Q: The target is a DUF3237 domain-containing protein from Myxococcia: MAAGRVGVASLRDSGREEETMEPLELVPLCKAFIQVDQTIALERTPTGSLLIGELVDSVWEGERFSLRQRGRAAGDWLDVAPDGTARVDVRLTLESDEGALVFVQYTGRTNLETGAAYTCPQFRTGASGLEWLNRVQAVAKGHFDAETMTVTYPEIFEMR

The starting design is an 83-residue minibinder: GKMIVRFKNEEKEMLIELTKDEERKVIVVDVYFRDKKKKEEELTKITTFIFDENSGFDTNLDFVKAILLKNVLKGMDVEVEEE

Backbone model:
């Protein structure tokens, strides 16, 4: 077993003791798949272009849950600044086989030339047995495949 | 009106069809794709973009190319048809 660790080291360069917190750990949480369908484009807004992608299918699967998209109220709001900087804001609702509902929201940055996405998922649920998700802050690197209009996150990590 | 732009090489084909819907005052951009190496013989629609009509076909086409298809389309032959 190996968890990814990022230490919060002392920023001082002297020999003085400094209190430090436990190192950041990145622990595998799940993988995810998202299918985009139609996109509505609003050009020439004051902040650039806004693309609104309709999400029609999604699967989020890990050792502690297996969830799939419930319903059609799901979207990817991609805000593209005049200099090409792209920001995503994704929202969707997931469901387990037992009927548990989990709302997912994430923001992040997308590289439009490579398809890379760097995101920070958050979860909200009242489902029994999944309450721990409400306290998770996740991070992920994903890839948008323009040939299939899909976004794939091979591994999403929870921060500890 | 309508504009059809086809990008192709020996491995892949992508067709972008821009149609002006006068009643709804939008431009609908349908994107079709096939991978010839996977023996896909017909183009299949993979997505649709909806723009307001203010920018025109050339601008909408450039936008779609820049946002979604830049890496896919590089190095492909281009054919353009307008009606």
């Amino acid at each position: 077993m190996a968890a990814g660790r990022v230490g919060v080291a002392s920023l001082r360069d002297s020999g003085r003791e400094e209190e430090t917190m436990e190192p950041l750990e990145l622990v595998p949480l799940c993988k995810a798949f998202i299918q985009v369908d139609q996109t509505i484009a609003l050009e020439r807004t004051p902040t650039g272009s806004l693309l609104i992608g309709e999400l029609v299918d999604s699967v989020w699967e890990g050792e502690r849950f297996s969830l799939r998209q419930r319903g059609r109220a799901a979207g990817d709001w991609l805000d593209v600044a005049p200099d090409g900087t792209a920001r995503v804001d994704v929202r969707l609702t997931l469901e387990s086989d037992e009927g548990a509902l989990v709302f997912v929201q994430y923001t992040g940055r997308t590289n439009l030339e490579t398809g890379a996405a760097y995101t920070c998922p958050q979860f909200r649920t009242g489902a029994s047995g999944l309450e721990w998700l409400n306290r998770v802050q996740a991070v992920a690197k994903g890839h948008f495949d323009a040939e299939t209009m899909t976004v794939t996150y091979p591994e999403i990590f929870e921060m500890r | 009106g309508k504009m059809i732009v086809r990008f192709k090489n020996e491995e892949k084909e992508m067709l972008i069809e821009l149609t002006k819907d006068e009643e709804r005052k939008v431009i609908v951009v349908d994107v079709y794709f096939r991978d010839k190496k996977k023996k896909e013989e017909e183009l299949t629609k993979i997505t649709t973009f909806i723009f307001d009509e203010n920018s025109g076909f050339d601008t909408n086409l450039d936008f779609v190319k820049a946002i979604l298809l830049k890496n896919v389309l590089k190095g492909m032959d281009v054919e353009v048809e307008e009606e």

How does it sit?

A: The binder's fourth strand pairs with the target strand running from Asp37 to Ala41, and the following loop meets the target's Glu43 and Arg44. Its first helix lies against the target's Leu51, Glu113, Phe144 and Met149. All structures and binding effects here are computed, with nothing made or measured. Each round edits the template, the best binder so far.

Q: What about tyrosine in place of Ile50 and histidine in place of Phe51?

A: Ile50 rests against the target's Gln38 and Ile40, with backbone hydrogen bonds to Thr39 and Ala41, while Phe51 touches its Ala41 and Glu43. The pair ranks far lower, with no reliable placement on the target. More polar side chains may disturb the strand pairing, though neither edit is isolated.

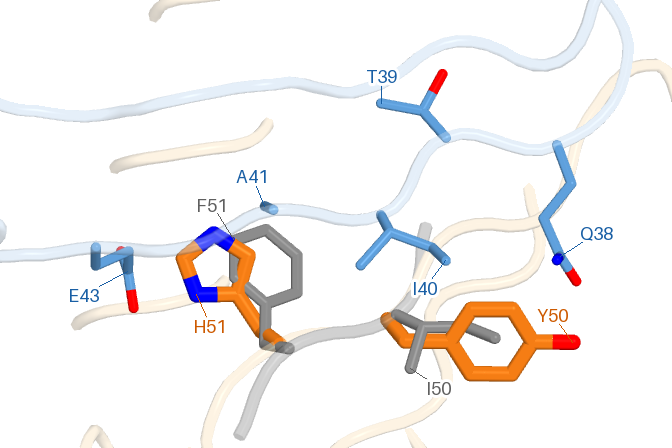
Tyr50 and His51 overlaid on the template's pose near target residues Gln38 to Ala41 and Glu43, with old side chains gray, new ones orange and the target's blue. Each close-up shows one of several predicted models, with close polar atoms joined by dashes; a bond that most other predictions lack is treated as absent in the text.

Q: And glutamine in place of Thr48, with histidine in place of Ile67?

A: Thr48 touches the target's Gln38 and pairs with Thr39 through the backbone; Ile67 touches its Leu51. Predicted affinity is lower. Gln48 keeps only the backbone bond, while His67 reaches the target's Leu51, Val80 and Leu112. A polar ring may suit that greasy patch poorly, or the lost Gln38 contact may matter.

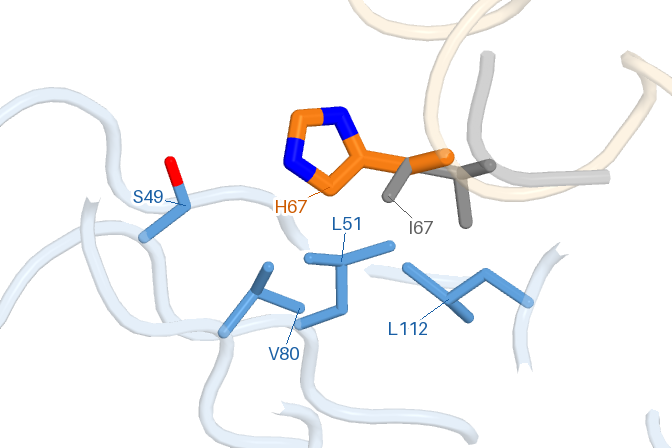
Histidine in place of Ile67, with target Ser49, Leu51, Val80 and Leu112.

Q: Leucine in place of both Ile50 and Phe51?

A: These residues cover the target's Gln38, Ile40, Ala41 and Glu43. The variant comes out behind in the prediction. Leu50 keeps isoleucine's contacts, but Leu51 of the binder misses Glu43, and binder Asn60 loses its hydrogen bond to that glutamate. The ring may help organize this corner.

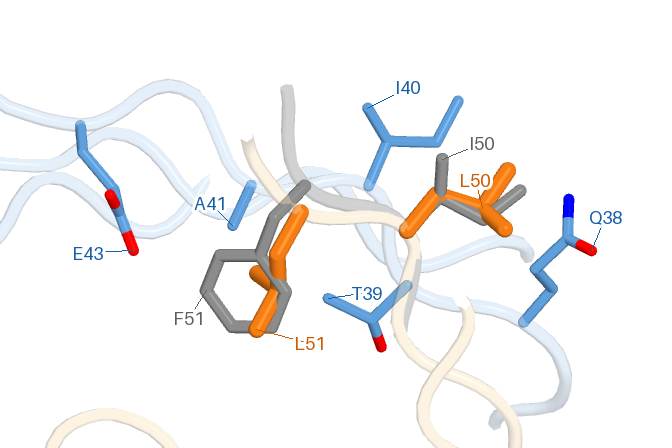
Leucines in place of Ile50 and Phe51, with target Gln38 to Ala41 and Glu43.

Q: Tryptophan in place of Ile50, alone?

A: Ile50 sits against the target's Gln38 and Ile40. The edit is strongly disfavored by the calculation, and no dependable pose emerges. The double ring is probably too bulky where the strands meet.

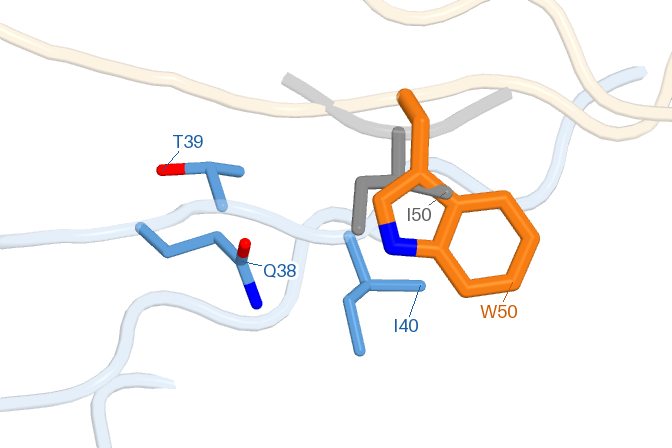
Trp50 overlaid on the template's pose, with target Gln38, Thr39 and Ile40.

Q: How about asparagine in place of Thr47 and tyrosine in place of Val72?

A: Thr47 hydrogen-bonds to the backbone of the target's Asp37 and touches Met149; Val72 contacts its Glu147. Together the edits are predicted to be very harmful, leaving the binding arrangement uncertain. Asparagine favors strands less than threonine does, and tyrosine may crowd the helix face; either could be responsible.

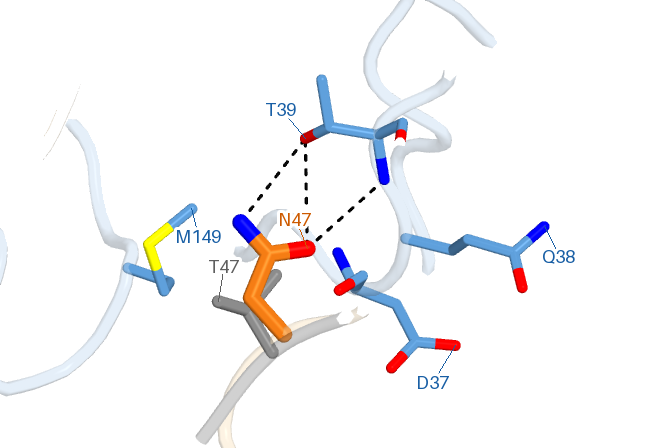
Asparagine in place of Thr47, with target Asp37, Gln38, Thr39 and Met149.

Q: Valine in place of Ile46, plus leucine in place of Ile50?

A: Ile46 leans on the target's Met149, and Ile50 on its Gln38 and Ile40. This ranks lower. Val46 keeps Met149 and adds the target's Thr148, but Leu50 loses Ile40 this time, and binder Asn60 again lets go of the target's Glu43. Both leucine variants trail, hinting that shape matters at position 50, though each carries another edit.

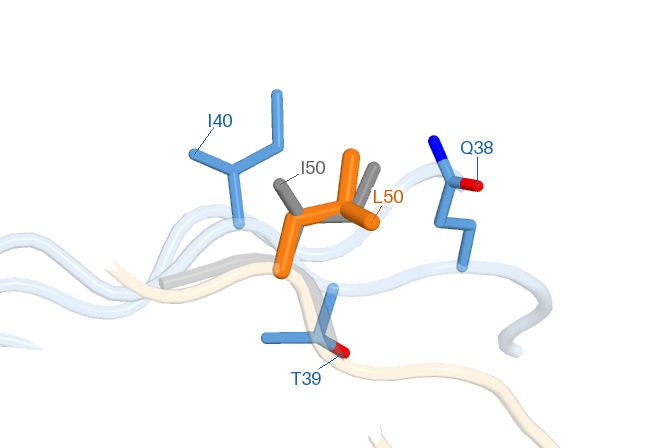
Leucine in place of Ile50, with target Gln38, Thr39 and Ile40.

Q: Arginine in place of Lys12 and valine in place of Ile50?

A: Lys12 lies against the target's Glu147 and forms a salt bridge with it; Ile50 spans its Gln38 and Ile40. The calculation disfavors the pair. Arg12 keeps the bridge without the packing, Val50 falls short of Ile40, and binder Ile67 leaves the target's Leu51. Looser packing is a plausible cause.

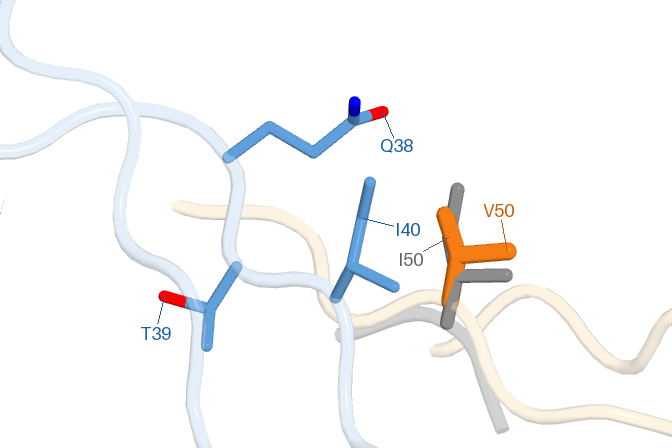
Valine in place of Ile50, with target Gln38, Thr39 and Ile40.

Q: What of leucine in place of Phe51 with serine in place of Val72?

A: Phe51 contacts the target's Ala41 and Glu43, and Val72 its Glu147. Predicted affinity drops. The leucine retains only Ala41, Ser72 finds no lasting partner, and binder Asn60 loses its bond to Glu43. Both smaller side chains probably leave surface uncovered, although binder Lys70 now packs against the target's Glu113.

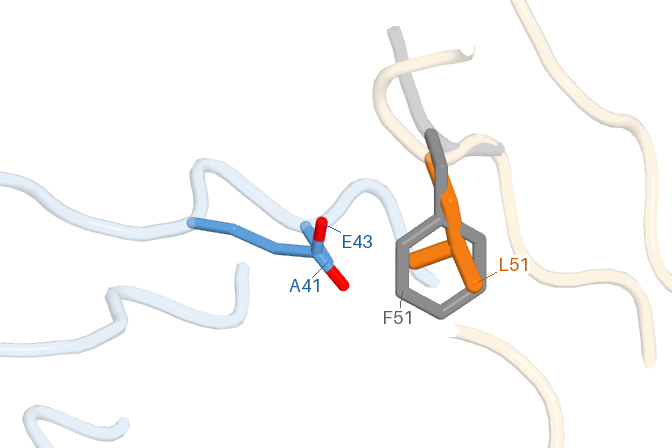
Leucine in place of Phe51, with target Ala41 and Glu43.

Q: Glutamate in place of Asn54?

A: This loop asparagine only grazes the target's Arg44. The edit comes out ahead in the prediction and enters the template. Glu54 lies along Arg44 and forms a salt bridge with it. The added reach and opposite charge apparently outweigh binder Asp52 now sitting near the target's like-charged Glu43.

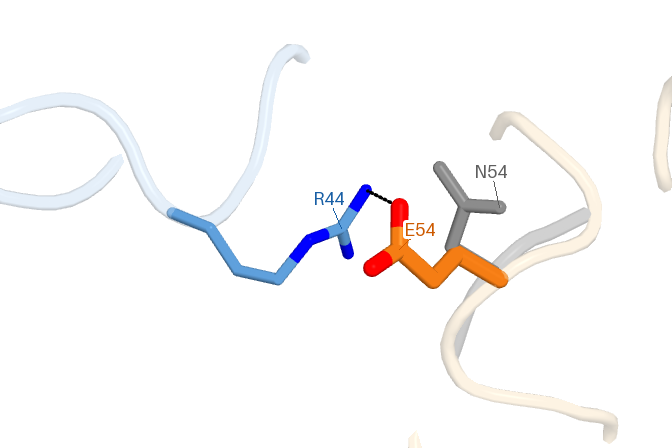
Glutamate in place of Asn54, with target Arg44.

Q: Asparagine in place of Ser55, and histidine in place of Lys70?

A: Ser55 hydrogen-bonds to the target's Glu43 and Arg44, while Lys70 touches and salt-bridges its Glu113. The result ranks below the new template. Asn55 keeps both bonds, but His70 makes no stable contact, and binder Thr48 slips off the target's Gln38. Losing the salt bridge to a shorter, mostly neutral side chain may explain it, though the edits are not separated.

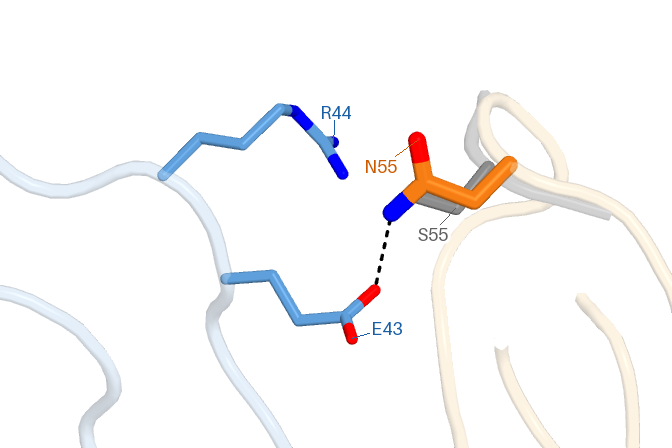
Asparagine in place of Ser55, with target Glu43 and Arg44.

Q: Serine in place of Ile50?

A: Ile50 still nestles against the target's Gln38 and Ile40. Predicted affinity is far lower, and the modelled placement becomes unreliable. Serine is presumably too small and polar. With tryptophan also faring badly, this spot seems to need a medium-sized hydrophobic side chain.

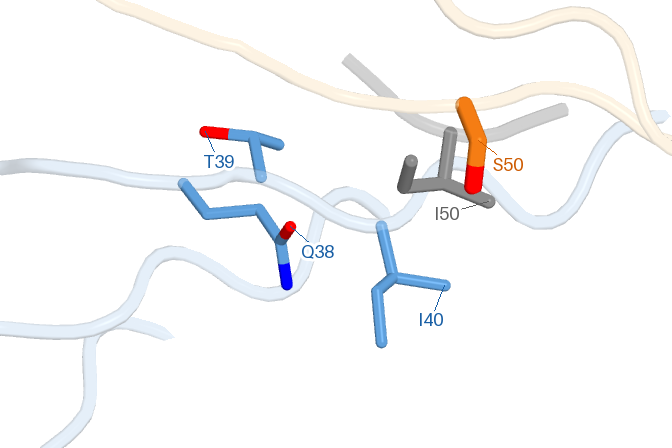
Ser50 overlaid on the template's pose, with target Gln38, Thr39 and Ile40.

Q: Asparagine in place of Phe51?

A: The ring lies over the target's Ala41 and Glu43. Replacing it puts the design far behind in the prediction, without a trustworthy pose. A large nonpolar surface seems important, consistent with the milder losses in the leucine variants and the severe one in the histidine variant.

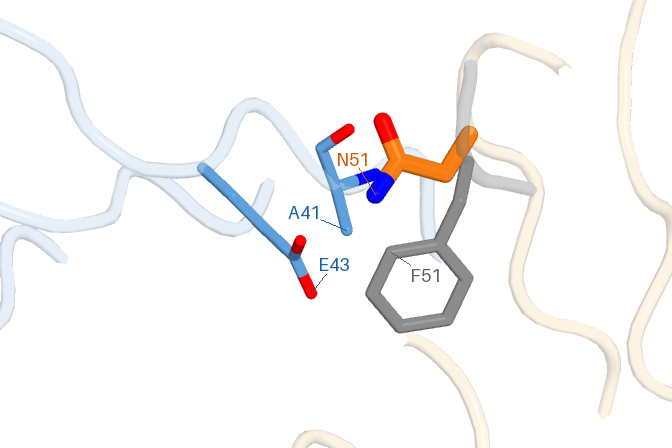
Asparagine in place of Phe51, with target Ala41 and Glu43.

Q: Tyrosine in place of Phe49, along with arginine in place of Glu54?

A: Phe49 touches the target's Thr39, and Glu54 pairs with its Arg44. The combination is predicted to be harmful. Tyr49 keeps the Thr39 contact, whereas Arg54 sets one positive charge beside another. Trading attraction for repulsion is the likelier cause, though tyrosine may contribute.

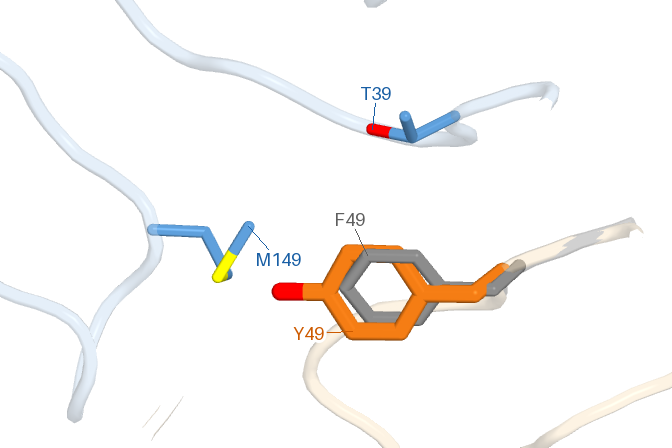
Tyrosine in place of Phe49, with target Thr39 and Met149.

Q: Isoleucine in place of Leu68 and phenylalanine in place of Leu69?

A: Leu68 rests on the target's Phe144, while Leu69 just brushes its Ala146. The calculation favors the pair, and both edits join Glu54 in the template. Ile68 only skims the target's Leu51, Phe144 and Ala146, but Phe69 settles onto its Ala146 and Met149. The ring may cover this nonpolar patch better, although neither edit appears alone.

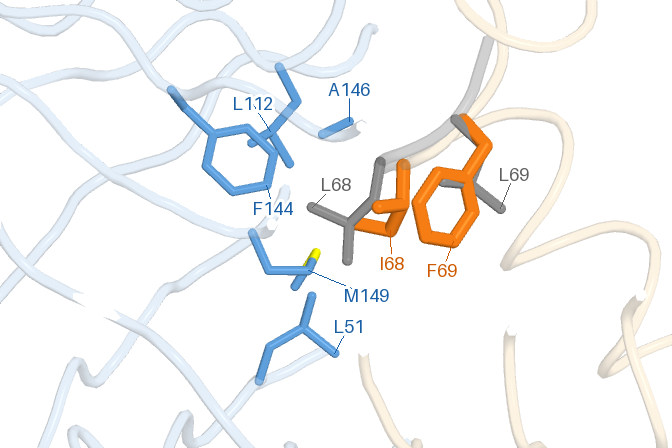
Isoleucine in place of Leu68 and phenylalanine in place of Leu69, with target Leu51, Leu112, Phe144, Ala146 and Met149.

Q: Threonine in place of Ser55?

A: Ser55 hydrogen-bonds to the target's Glu43 and Arg44. Threonine ranks lower. It touches Glu43 but makes neither bond; binder Glu54 also stops packing against Arg44, and binder Asn60 loses its bond to Glu43. Since asparagine keeps both of serine's bonds, threonine's branching close to the backbone may be what unsettles the loop.

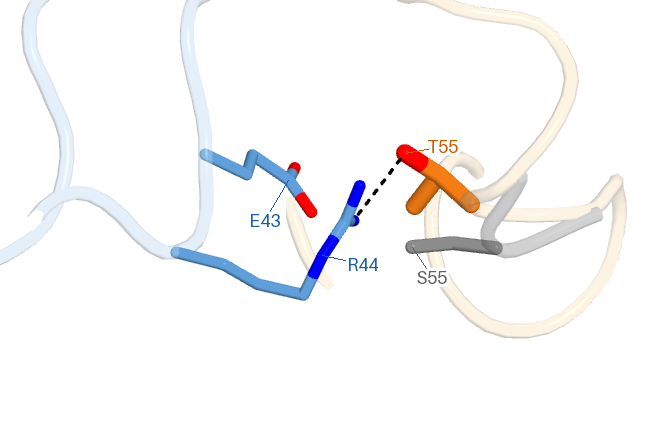
Threonine in place of Ser55, with target Glu43 and Arg44.

Q: Which design is best overall?

A: The one carrying Glu54, Ile68 and Phe69, which ranks far higher than the start and has a confidently predicted interface: GKMIVRFKNEEKEMLIELTKDEERKVIVVDVYFRDKKKKEEELTKITTFIFDEESGFDTNLDFVKAIIFKNVLKGMDVEVEEE

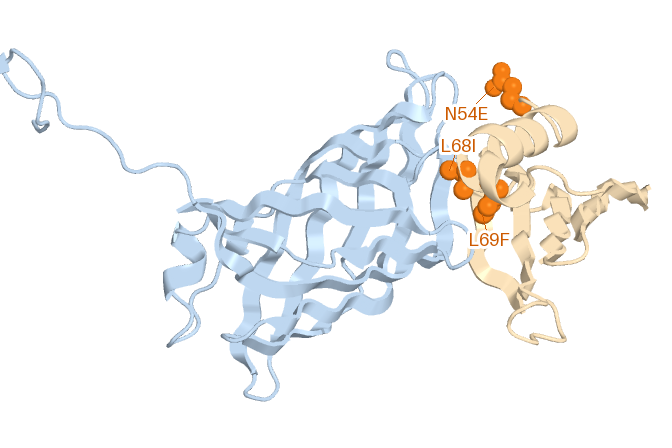
The final complex, with the target pale blue, the binder pale orange and the side chains that differ from the start as orange spheres.

Q: What does this target want from a binder?

A: The predictions favor a strand paired with the target's Thr39 and Ala41, carrying isoleucine at binder position 50 and phenylalanine at 51. In the loop they favor glutamate at 54 facing the target's Arg44, and serine at 55 bonding to both Glu43 and Arg44. On the helix they favor Ile68 and Phe69 together, with the ring over the target's Ala146 and Met149.

Evidence from paired edits more tentatively supports keeping the binder's Thr47, Thr48, Ile67 and Val72, and its Lys70 opposite the target's Glu113. The predictions argue against very bulky or small polar side chains at 50, polar ones at 51, threonine at 55, and probably a positive charge beside the target's Arg44.